# Substitutions in a nanobody against a bacterial COQ10 START domain protein

Target, a bacterial coenzyme Q-binding protein COQ10 START domain-containing protein: MKFEQNRGDGWAFEVEQRFHQSRSELFEYFGDAGNLEEITPPWLNFRILTPAPIEMSVGTLIDYKLRLRFVPVRWRTEIQVWEPPYCFVDSQLRGPYKKWIHEHTFEEIDGGTLMRDRVMYDVPGGKLIHDLIVRPDLEKIFHYRQIKLAVRFGEFENTRTAIGALNE

Starting binder, a 117-residue nanobody (VHH): QLQLVESGGGLVQAGGSMRLSCAASGSVSKRAFGWHRQAPGKQRELVAAILGTGTIYDDSVKGRFTISRDNTKNTVYLQMNSLKVEDTAVYYCARYVSVRKDPITYWGQGTQVTVSS

Co-folded model of the target and the binder:
Amino acid sequence: MKFEQNRGDGWAFEVEQRFHQSRSELFEYFGDAGNLEEITPPWLNFRILTPAPIEMSVGTLIDYKLRLRFVPVRWRTEIQVWEPPYCFVDSQLRGPYKKWIHEHTFEEIDGGTLMRDRVMYDVPGGKLIHDLIVRPDLEKIFHYRQIKLAVRFGEFENTRTAIGALNE
Amino acid sequence: QLQLVESGGGLVQAGGSMRLSCAASGSVSKRAFGWHRQAPGKQRELVAAILGTGTIYDDSVKGRFTISRDNTKNTVYLQMNSLKVEDTAVYYCARYVSVRKDPITYWGQGTQVTVSS
């Protein structure tokens, strides 16, 4: 997980994770808003407020509630890009960030799929609040997400390791 | 073929400590492993998992249990402190793998942990 500061325009980070599953399988999982609760840390008390089923397309609005450091927060996101099975983008319309744009991309690779999360964001309170509070929280949130995904989908293994496990 | 062998279970008094070991037939370095437990009459539940340097825990054990690994011994551990009667269960080591797009969990045989009051 790598963080970058954009001069006067907030921050960005990327998380990459490899899977043996196809782009279509992963897009179907991540594109279903109901699955987001499974991979969101329980300390956020995350709940989707928009009634299911949610039809996903450009312009879809999704409302959530969650708890940041004991403060209840309501969040509204809008789907800005919806291109199955390749990518989708959601952005904050209302919430705790000055900006939050989350790109999800699914690239075919040898033996599976490379999933990339790219988040471009900005925070009230500037660099001090970002470095002391927001960045550490984001690291914990996305680290939890990576581990839960490995538990659900299995870890991507190189061909030599996978062959060894199967041959017994 | 990947094999997982748990050890270290047994009887312990409430408030006590115990360390479970999971010996793997292959490398544990940086790989996804976990501990699950199944109490009588309950479904098997995730207790802790490790991937790279990161760890996650079920809320019921957070602060009391620690998952770790020793790469030179190809072993994954679960250190359990401040044990409660509610922690009584069979504990299973797990390796989470994907084979031809199908997730497959490799399980050990399980080790019984019994916490007496």
């Amino acid at each position: 997980m790598k963080f970058e500061q954009n001069r006067g325009d907030g921050w960005a980070f990327e998380v990459e994770q490899r899977f043996h599953q196809s782009r279509s399988e992963l897009f179907e999982y991540f594109g279903d808003a109901g699955n987001l609760e499974e991979i969101t840390p329980p300390w956020l008390n995350f709940r989707i407020l928009t009634p299911a089923p949610i039809e996903m397309s450009v312009g879809t609005l999704i409302d959530y509630k969650l708890r940041l450091r004991f403060v209840p927060v309501r969040w509204r996101t809008e789907i800005q890009v919806w291109e199955p099975p390749y990518c989708f983008v959601d952005s904050q319309l209302r919430g705790p960030y000055k900006k939050w744009i989350h790109e999800h991309t699914f690239e075919e690779i040898d033996g599976g799929t490379l999933m990339r999360d790219r988040v471009m964001y900005d925070v009230p309170g500037g660099k001090l609040i970002h470095d002391l509070i927001v960045r550490p929280d984001l690291e914990k949130i996305f680290h939890y997400r990576q581990i839960k995904l490995a538990v659900r989908f299995g870890e991507f293994e190189n061909t030599r390791t996978a062959i060894g496990a199967l041959n017994e | 073929q990947l094999q997982l062998v748990e050890s270290g279970g047994g009887l312990v008094q409430a408030g006590g400590s115990m360390r479970l070991s999971c010996a793997a037939s292959g490398s544990v370095s940086k790989r996804a492993f976990g501990w699950h437990r199944q109490a009588p009459g309950k479904q098997r539940e995730l207790v802790a998992a490790i991937l790279g340097t990161g760890t996650i825990y079920d809320d019921s054990v957070k602060g009391r249990f620690t998952i770790s690994r020793d790469n030179t011994k190809n072993t994954v551990y679960l250190q359990m402190n401040s044990l409660k009667v509610e922690d009584t269960a069979v504990y299973y080591c797990a390796r989470y793998v994907s084979v031809r797009k199908d997730p497959i969990t490799y399980w050990g045989q399980g080790t019984q942990v019994t916490v007496s009051s």

The site on the target combines helical residues (P42, W43 and much of H143 to F153) with loop residues H20, Q21, G154, E155 and E157. The binder's CDR2 lies against the helical part, CDR1 meets target E155, and CDR3 spans the two loops. Numbering is sequential along each chain and follows no antibody scheme. All structures and binding effects are computed predictions, not measurements.

Each design is compared with the parent sequence, meaning the best binder up to that point.

## 1. R95→S

Next to the parent sequence, the R95→S variant is predicted to bind the target less well. In CDR3, R95 forms salt bridges with target E155 and E157. Serine is short and uncharged, so it probably cannot engage this acidic pair, although the variant has no reliable modelled pose.

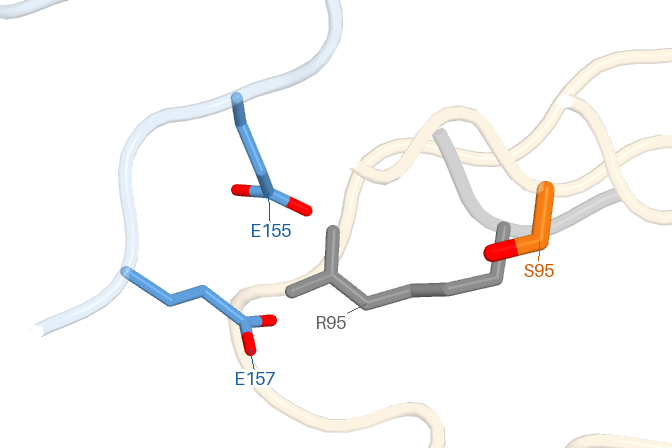
R95→S beside target E155 and E157, with the old side chain in gray, the new one in orange and target residues in blue. In every panel, a dashed line is a polar contact in that particular model; the text counts only contacts that most of the models share.

## 2. R31→H and S98→K

R31→H and S98→K are evaluated together, and the predicted effect on binding is strongly unfavorable. R31 in CDR1 only grazes target E155, E157 and T161, whereas S98 in CDR3 rests against target H20 and G154 and hydrogen-bonds to Q21. The variant cannot be placed with confidence. Lysine may crowd the space that serine occupies, but this design does not separate the two substitutions.

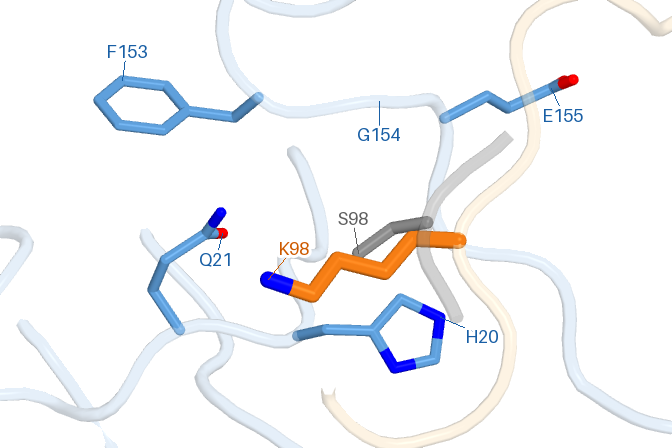
S98→K with target H20, Q21, F153, G154 and E155.

## 3. R31→H and R95→K

With R31→H and R95→K, the nanobody is expected to bind much less strongly. Both arginines lie by target E155 and E157, and the new contacts are uncertain. Histidine is mostly neutral, while lysine keeps the charge but lacks arginine's broad hydrogen-bonding group. Either change could weaken pairing with the acidic loop.

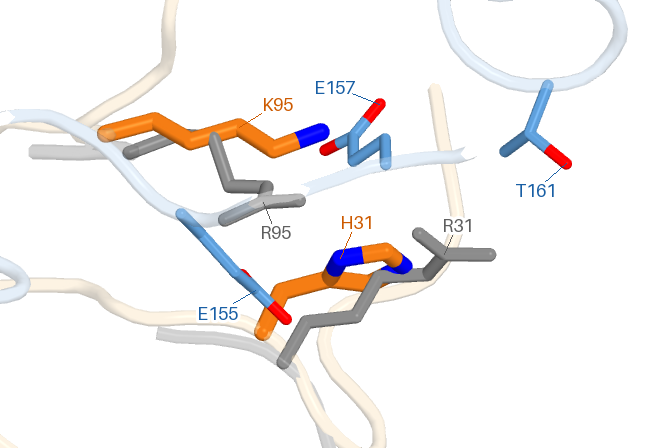
R31→H and R95→K with target E155, E157 and T161.

## 4. S98→H

Relative to the parent sequence, S98→H gives far worse predicted binding. A ring replaces the small hydroxyl side chain that sits by target H20, Q21 and G154, and no dependable pose emerges. The gap between the target's loops may be too tight for histidine.

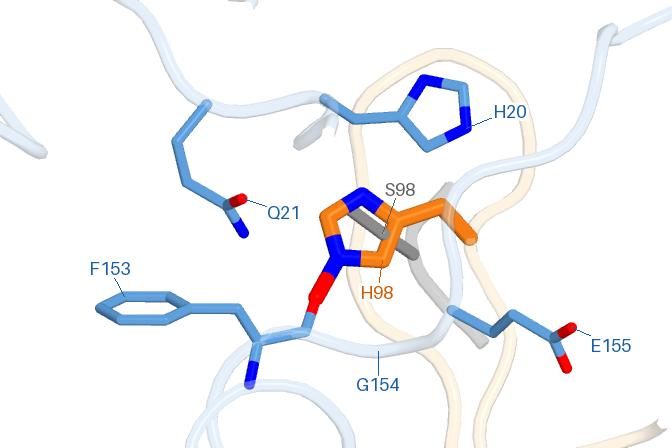
S98→H among target H20, Q21, F153, G154 and E155.

## 5. S98→L

For S98→L, the computed effect on binding is strongly unfavorable. Leucine is larger than serine, and its side chain cannot hydrogen-bond to target Q21. Its placement is unresolved, but the result suggests that this position suits a compact, polar residue.

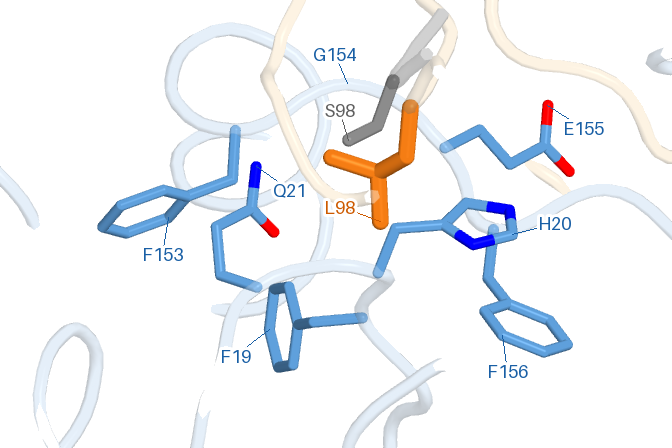
S98→L, overlaid on the parent's pose, with target F19 to Q21 and F153 to F156.

## 6. Y96→L

If the binder carries Y96→L, it is predicted to bind much more weakly. Y96 in CDR3 lies against target V151 and shares a backbone-to-backbone hydrogen bond with target E155. The variant's binding geometry is uncertain. Branched leucine may be a poor replacement for the flat ring, which could also help align the backbone.

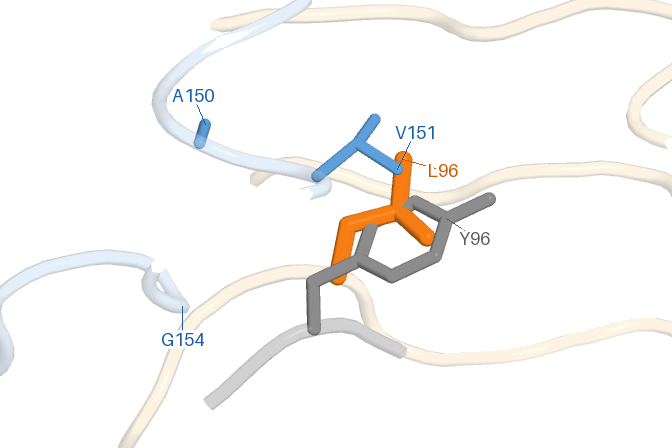
Y96→L, overlaid on the parent's pose, with target A150, V151 and G154.

## 7. A32→L

Compared with the parent sequence, the A32→L variant is predicted to bind better. A32 in CDR1 touches target E155 and hydrogen-bonds to it through the binder backbone. Leucine keeps these interactions and also reaches target A150 and V151, plausibly burying more of the nonpolar helix surface. Binder S98 gains backbone hydrogen bonds with target H20 and E155 as well. A32→L is carried forward.

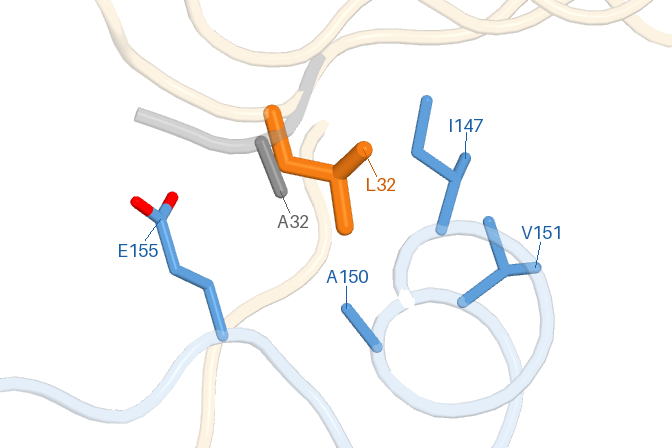
A32→L with target I147, A150, V151 and E155.

## 8. R31→N

When R31→N is assessed, the prediction is strongly unfavorable. In the parent sequence, which now carries L32, R31 forms a salt bridge with target E157. Asparagine makes only marginal contact with target E155. The loss of both reach and positive charge is the likely cause.

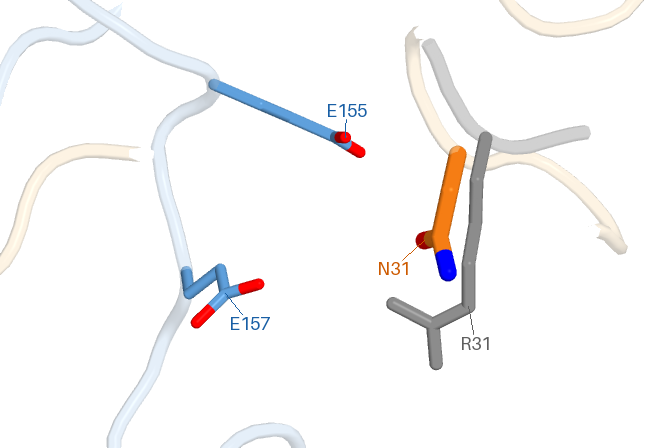
R31→N beside target E155 and E157.

## 9. L32→V and Y96→D

A binder with L32→V and Y96→D is expected to bind far less strongly. Both original residues cover target V151 and hydrogen-bond to E155 through their backbones, and neither replacement can be reliably positioned. Valine has less reach, and aspartate trades the ring for a negative charge near an acidic loop. Either or both may be responsible.

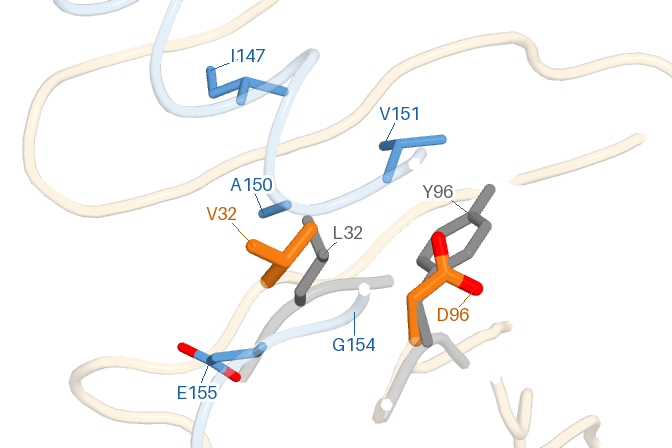
L32→V and Y96→D with target I147, A150, V151, G154 and E155.

## 10. V97→N

Against the parent sequence, V97→N shows worse predicted binding. At this CDR3 position, valine and asparagine alike only brush target G154, E155 and E157, so the contacts do not explain the difference.

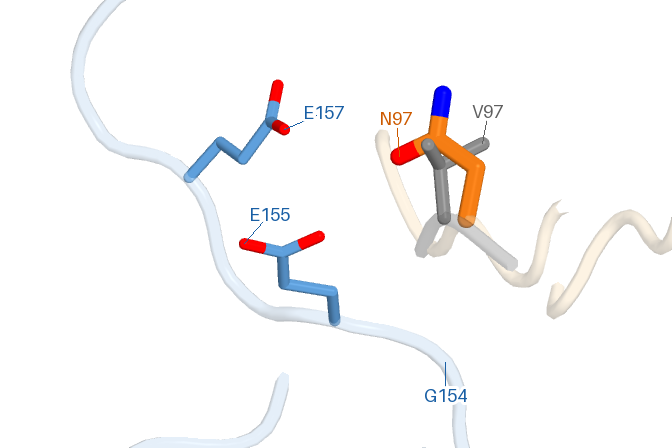
V97→N near target G154, E155 and E157.

## 11. I56→L

The modelled effect of I56→L on binding is strongly unfavorable. In CDR2, both isomers sit against target Y144, I147 and K148, and binder L51 even gains contact with target Q146. These contacts do not account for the loss. Isoleucine's branching near the backbone may fit this helical surface more closely.

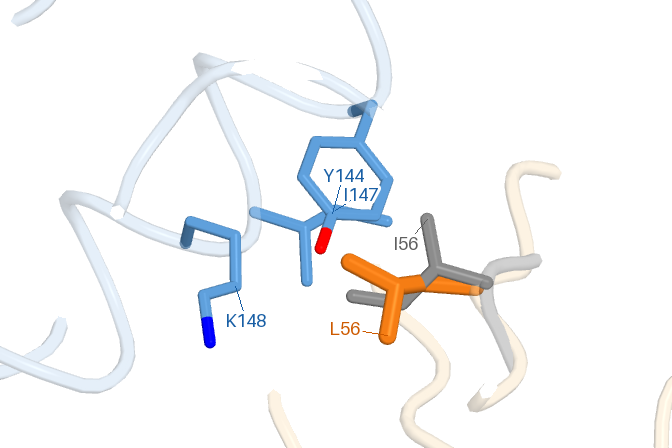
I56→L against target Y144, I147 and K148.

## 12. V97→S

With V97→S, the nanobody is predicted to bind less strongly. Serine adds a hydrogen bond to target E157, but binder S98 loses its contact with target G154 and its backbone hydrogen bonds with H20 and E155. Since both polar replacements fare worse, valine may help shape CDR3 despite having little direct contact.

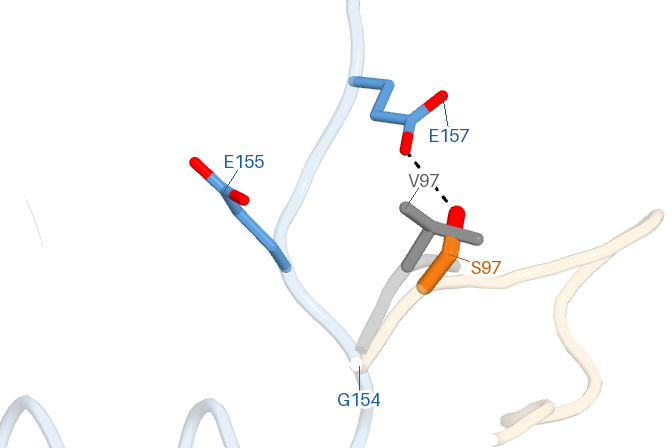
V97→S near target G154, E155 and E157.

## 13. K101→G

Next to the parent sequence, the K101→G variant is predicted to bind far better. In CDR3, glycine keeps the backbone hydrogen bond to target Q21 but gives up lysine's salt bridge with target E25. Binder S98 also loses the same interactions as in design 12, so those evidently do not decide the outcome.

The contacts alone do not explain the gain. Glycine may allow a turn that is strained with a side chain present, or relieve crowding near target Q21. K101→G joins A32→L in the parent sequence.

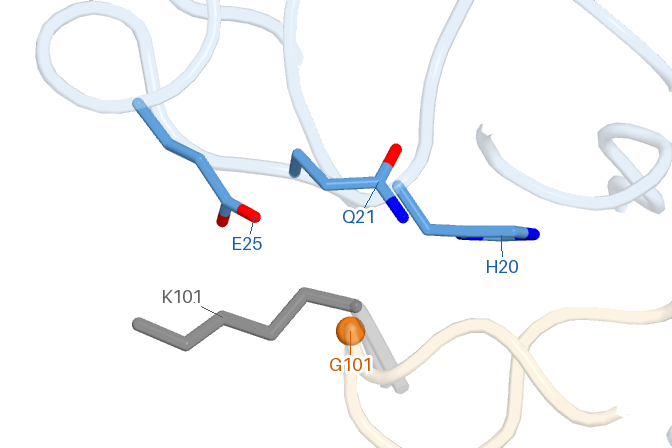
K101→G with target H20, Q21 and E25.

## 14. D102→S

D102→S is evaluated for its effect on binding, and the prediction is roughly neutral. D102 in CDR3 only skims target Q21, and serine makes no persistent contact. The acidic side chain appears dispensable, and the parent sequence is unchanged.

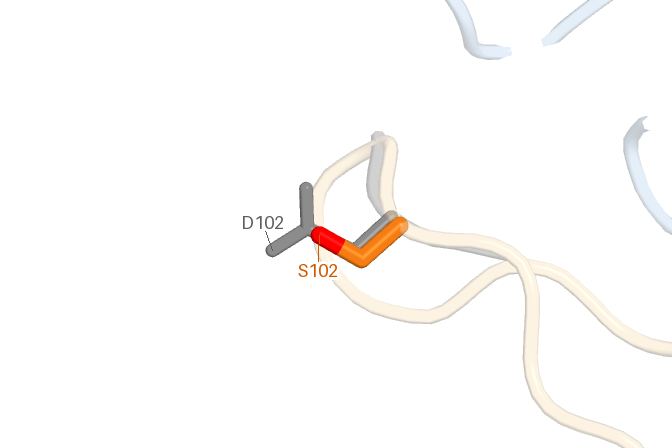
D102→S, with no target residue close enough to be drawn.

## 15. S98→N

If the binder carries S98→N, it is expected to bind about as strongly as before. Asparagine preserves the contact with target H20 and the hydrogen bond to Q21, and adds a hydrogen bond to the backbone of target F153. Its compact, polar side chain may explain why it is tolerated where histidine and leucine, in an earlier parent, are not. The parent sequence keeps serine.

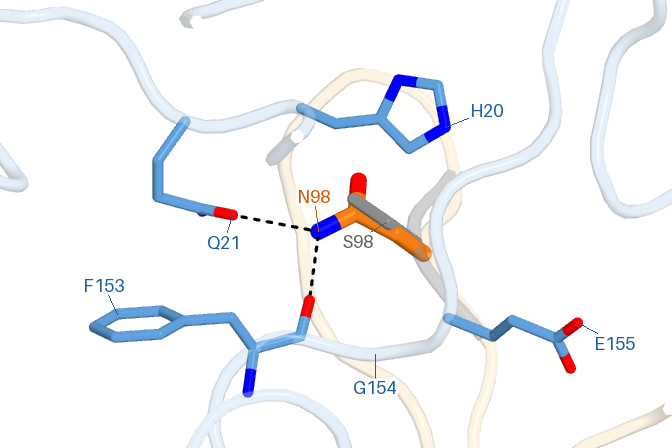
S98→N among target H20, Q21, F153, G154 and E155.

## 16. G26→Y and L32→V

Relative to the parent sequence, the variant with G26→Y and L32→V has worse predicted binding. Position 26 in CDR1 makes no lasting target contact with either residue. V32 retains the interactions with target A150 and E155 but no longer reaches V151, while binder L51 gains contact with target Q146. Reduced coverage of the helix is a plausible cause, although an effect of G26→Y cannot be excluded.

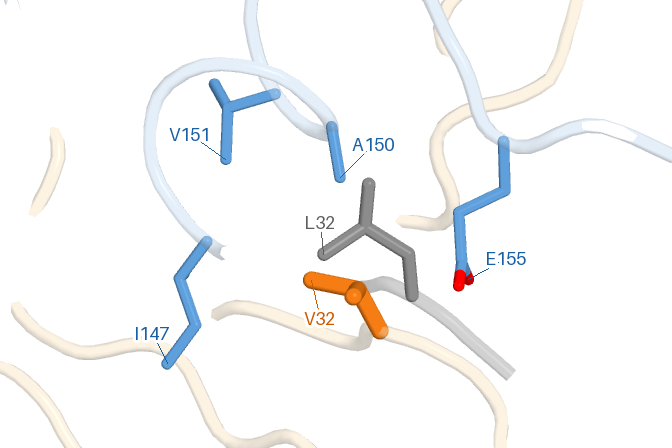
L32→V with target I147, A150, V151 and E155.

## 17. G101→L

For G101→L, the predicted effect is strongly unfavorable. Leucine leans on target Q21, but the backbone hydrogen bond to that residue disappears. Binder S98 regains contact with target G154. Both lysine and leucine fare much worse than glycine, which suggests that position 101 needs backbone freedom or minimal bulk.

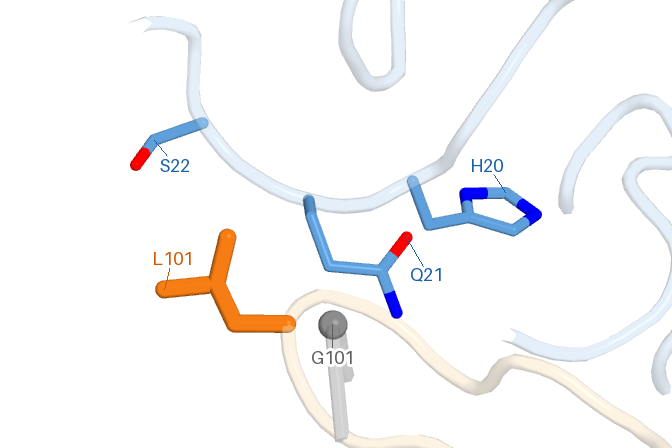
G101→L with target H20, Q21 and S22.

## 18. S98→N and D102→I

With S98→N and D102→I, the nanobody is expected to bind more strongly. N98 again engages target H20, Q21 and the F153 backbone, while I102 has no stable target contact in place of aspartate's slight one with Q21. Because S98→N alone is about neutral in the same parent, the gain appears to require D102→I, by itself or together with N98. The contacts do not show why, though an effect on CDR3 conformation is possible. Both substitutions are kept.

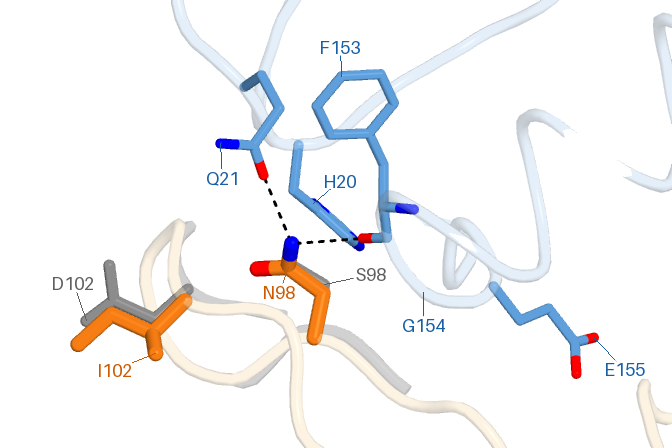
S98→N and D102→I with target H20, Q21, F153, G154 and E155.

## Final design and preferences of the target

The best design overall carries A32→L, S98→N, K101→G and D102→I. It is predicted to bind far better than the starting nanobody, and its interface is modelled with confidence.

Final sequence: QLQLVESGGGLVQAGGSMRLSCAASGSVSKRLFGWHRQAPGKQRELVAAILGTGTIYDDSVKGRFTISRDNTKNTVYLQMNSLKVEDTAVYYCARYVNVRGIPITYWGQGTQVTVSS

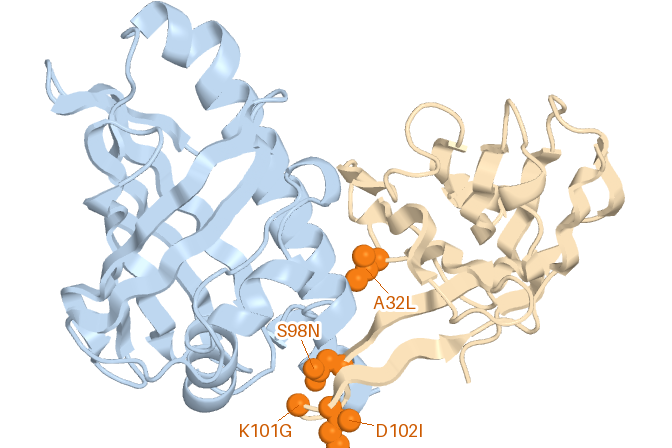
The whole final complex, with the target in pale blue, the binder in pale orange and side chains that differ from the start as orange spheres.

At the target's acidic loop, the predictions favor arginine at binder positions 31 and 95. Both form salt bridges with target E155 in the final model, and the backbones of binder L32 and Y96 hydrogen-bond to the same residue. Along the adjoining helix, they favor hydrophobic side chains of particular shapes: leucine at 32 over target A150 and V151, tyrosine at 96 on V151, and isoleucine at 56 against Y144, I147 and K148. Binder L51, T55, D59 and P103 complete the interface, but no substitutions test them.

Near target H20 and Q21, the predictions favor serine or asparagine at binder position 98 and glycine at 101. Valine at 97 and isoleucine at 102, the latter tested only with N98, are preferred despite little or no target contact.

The predictions argue against removing the arginines, placing bulky residues at 98 or 101, making 97 polar, or putting leucine at 56 or 96. An added hydrogen bond or salt bridge does not by itself ensure better predicted binding at this site, where the fit of CDR3 as a whole appears to matter as much.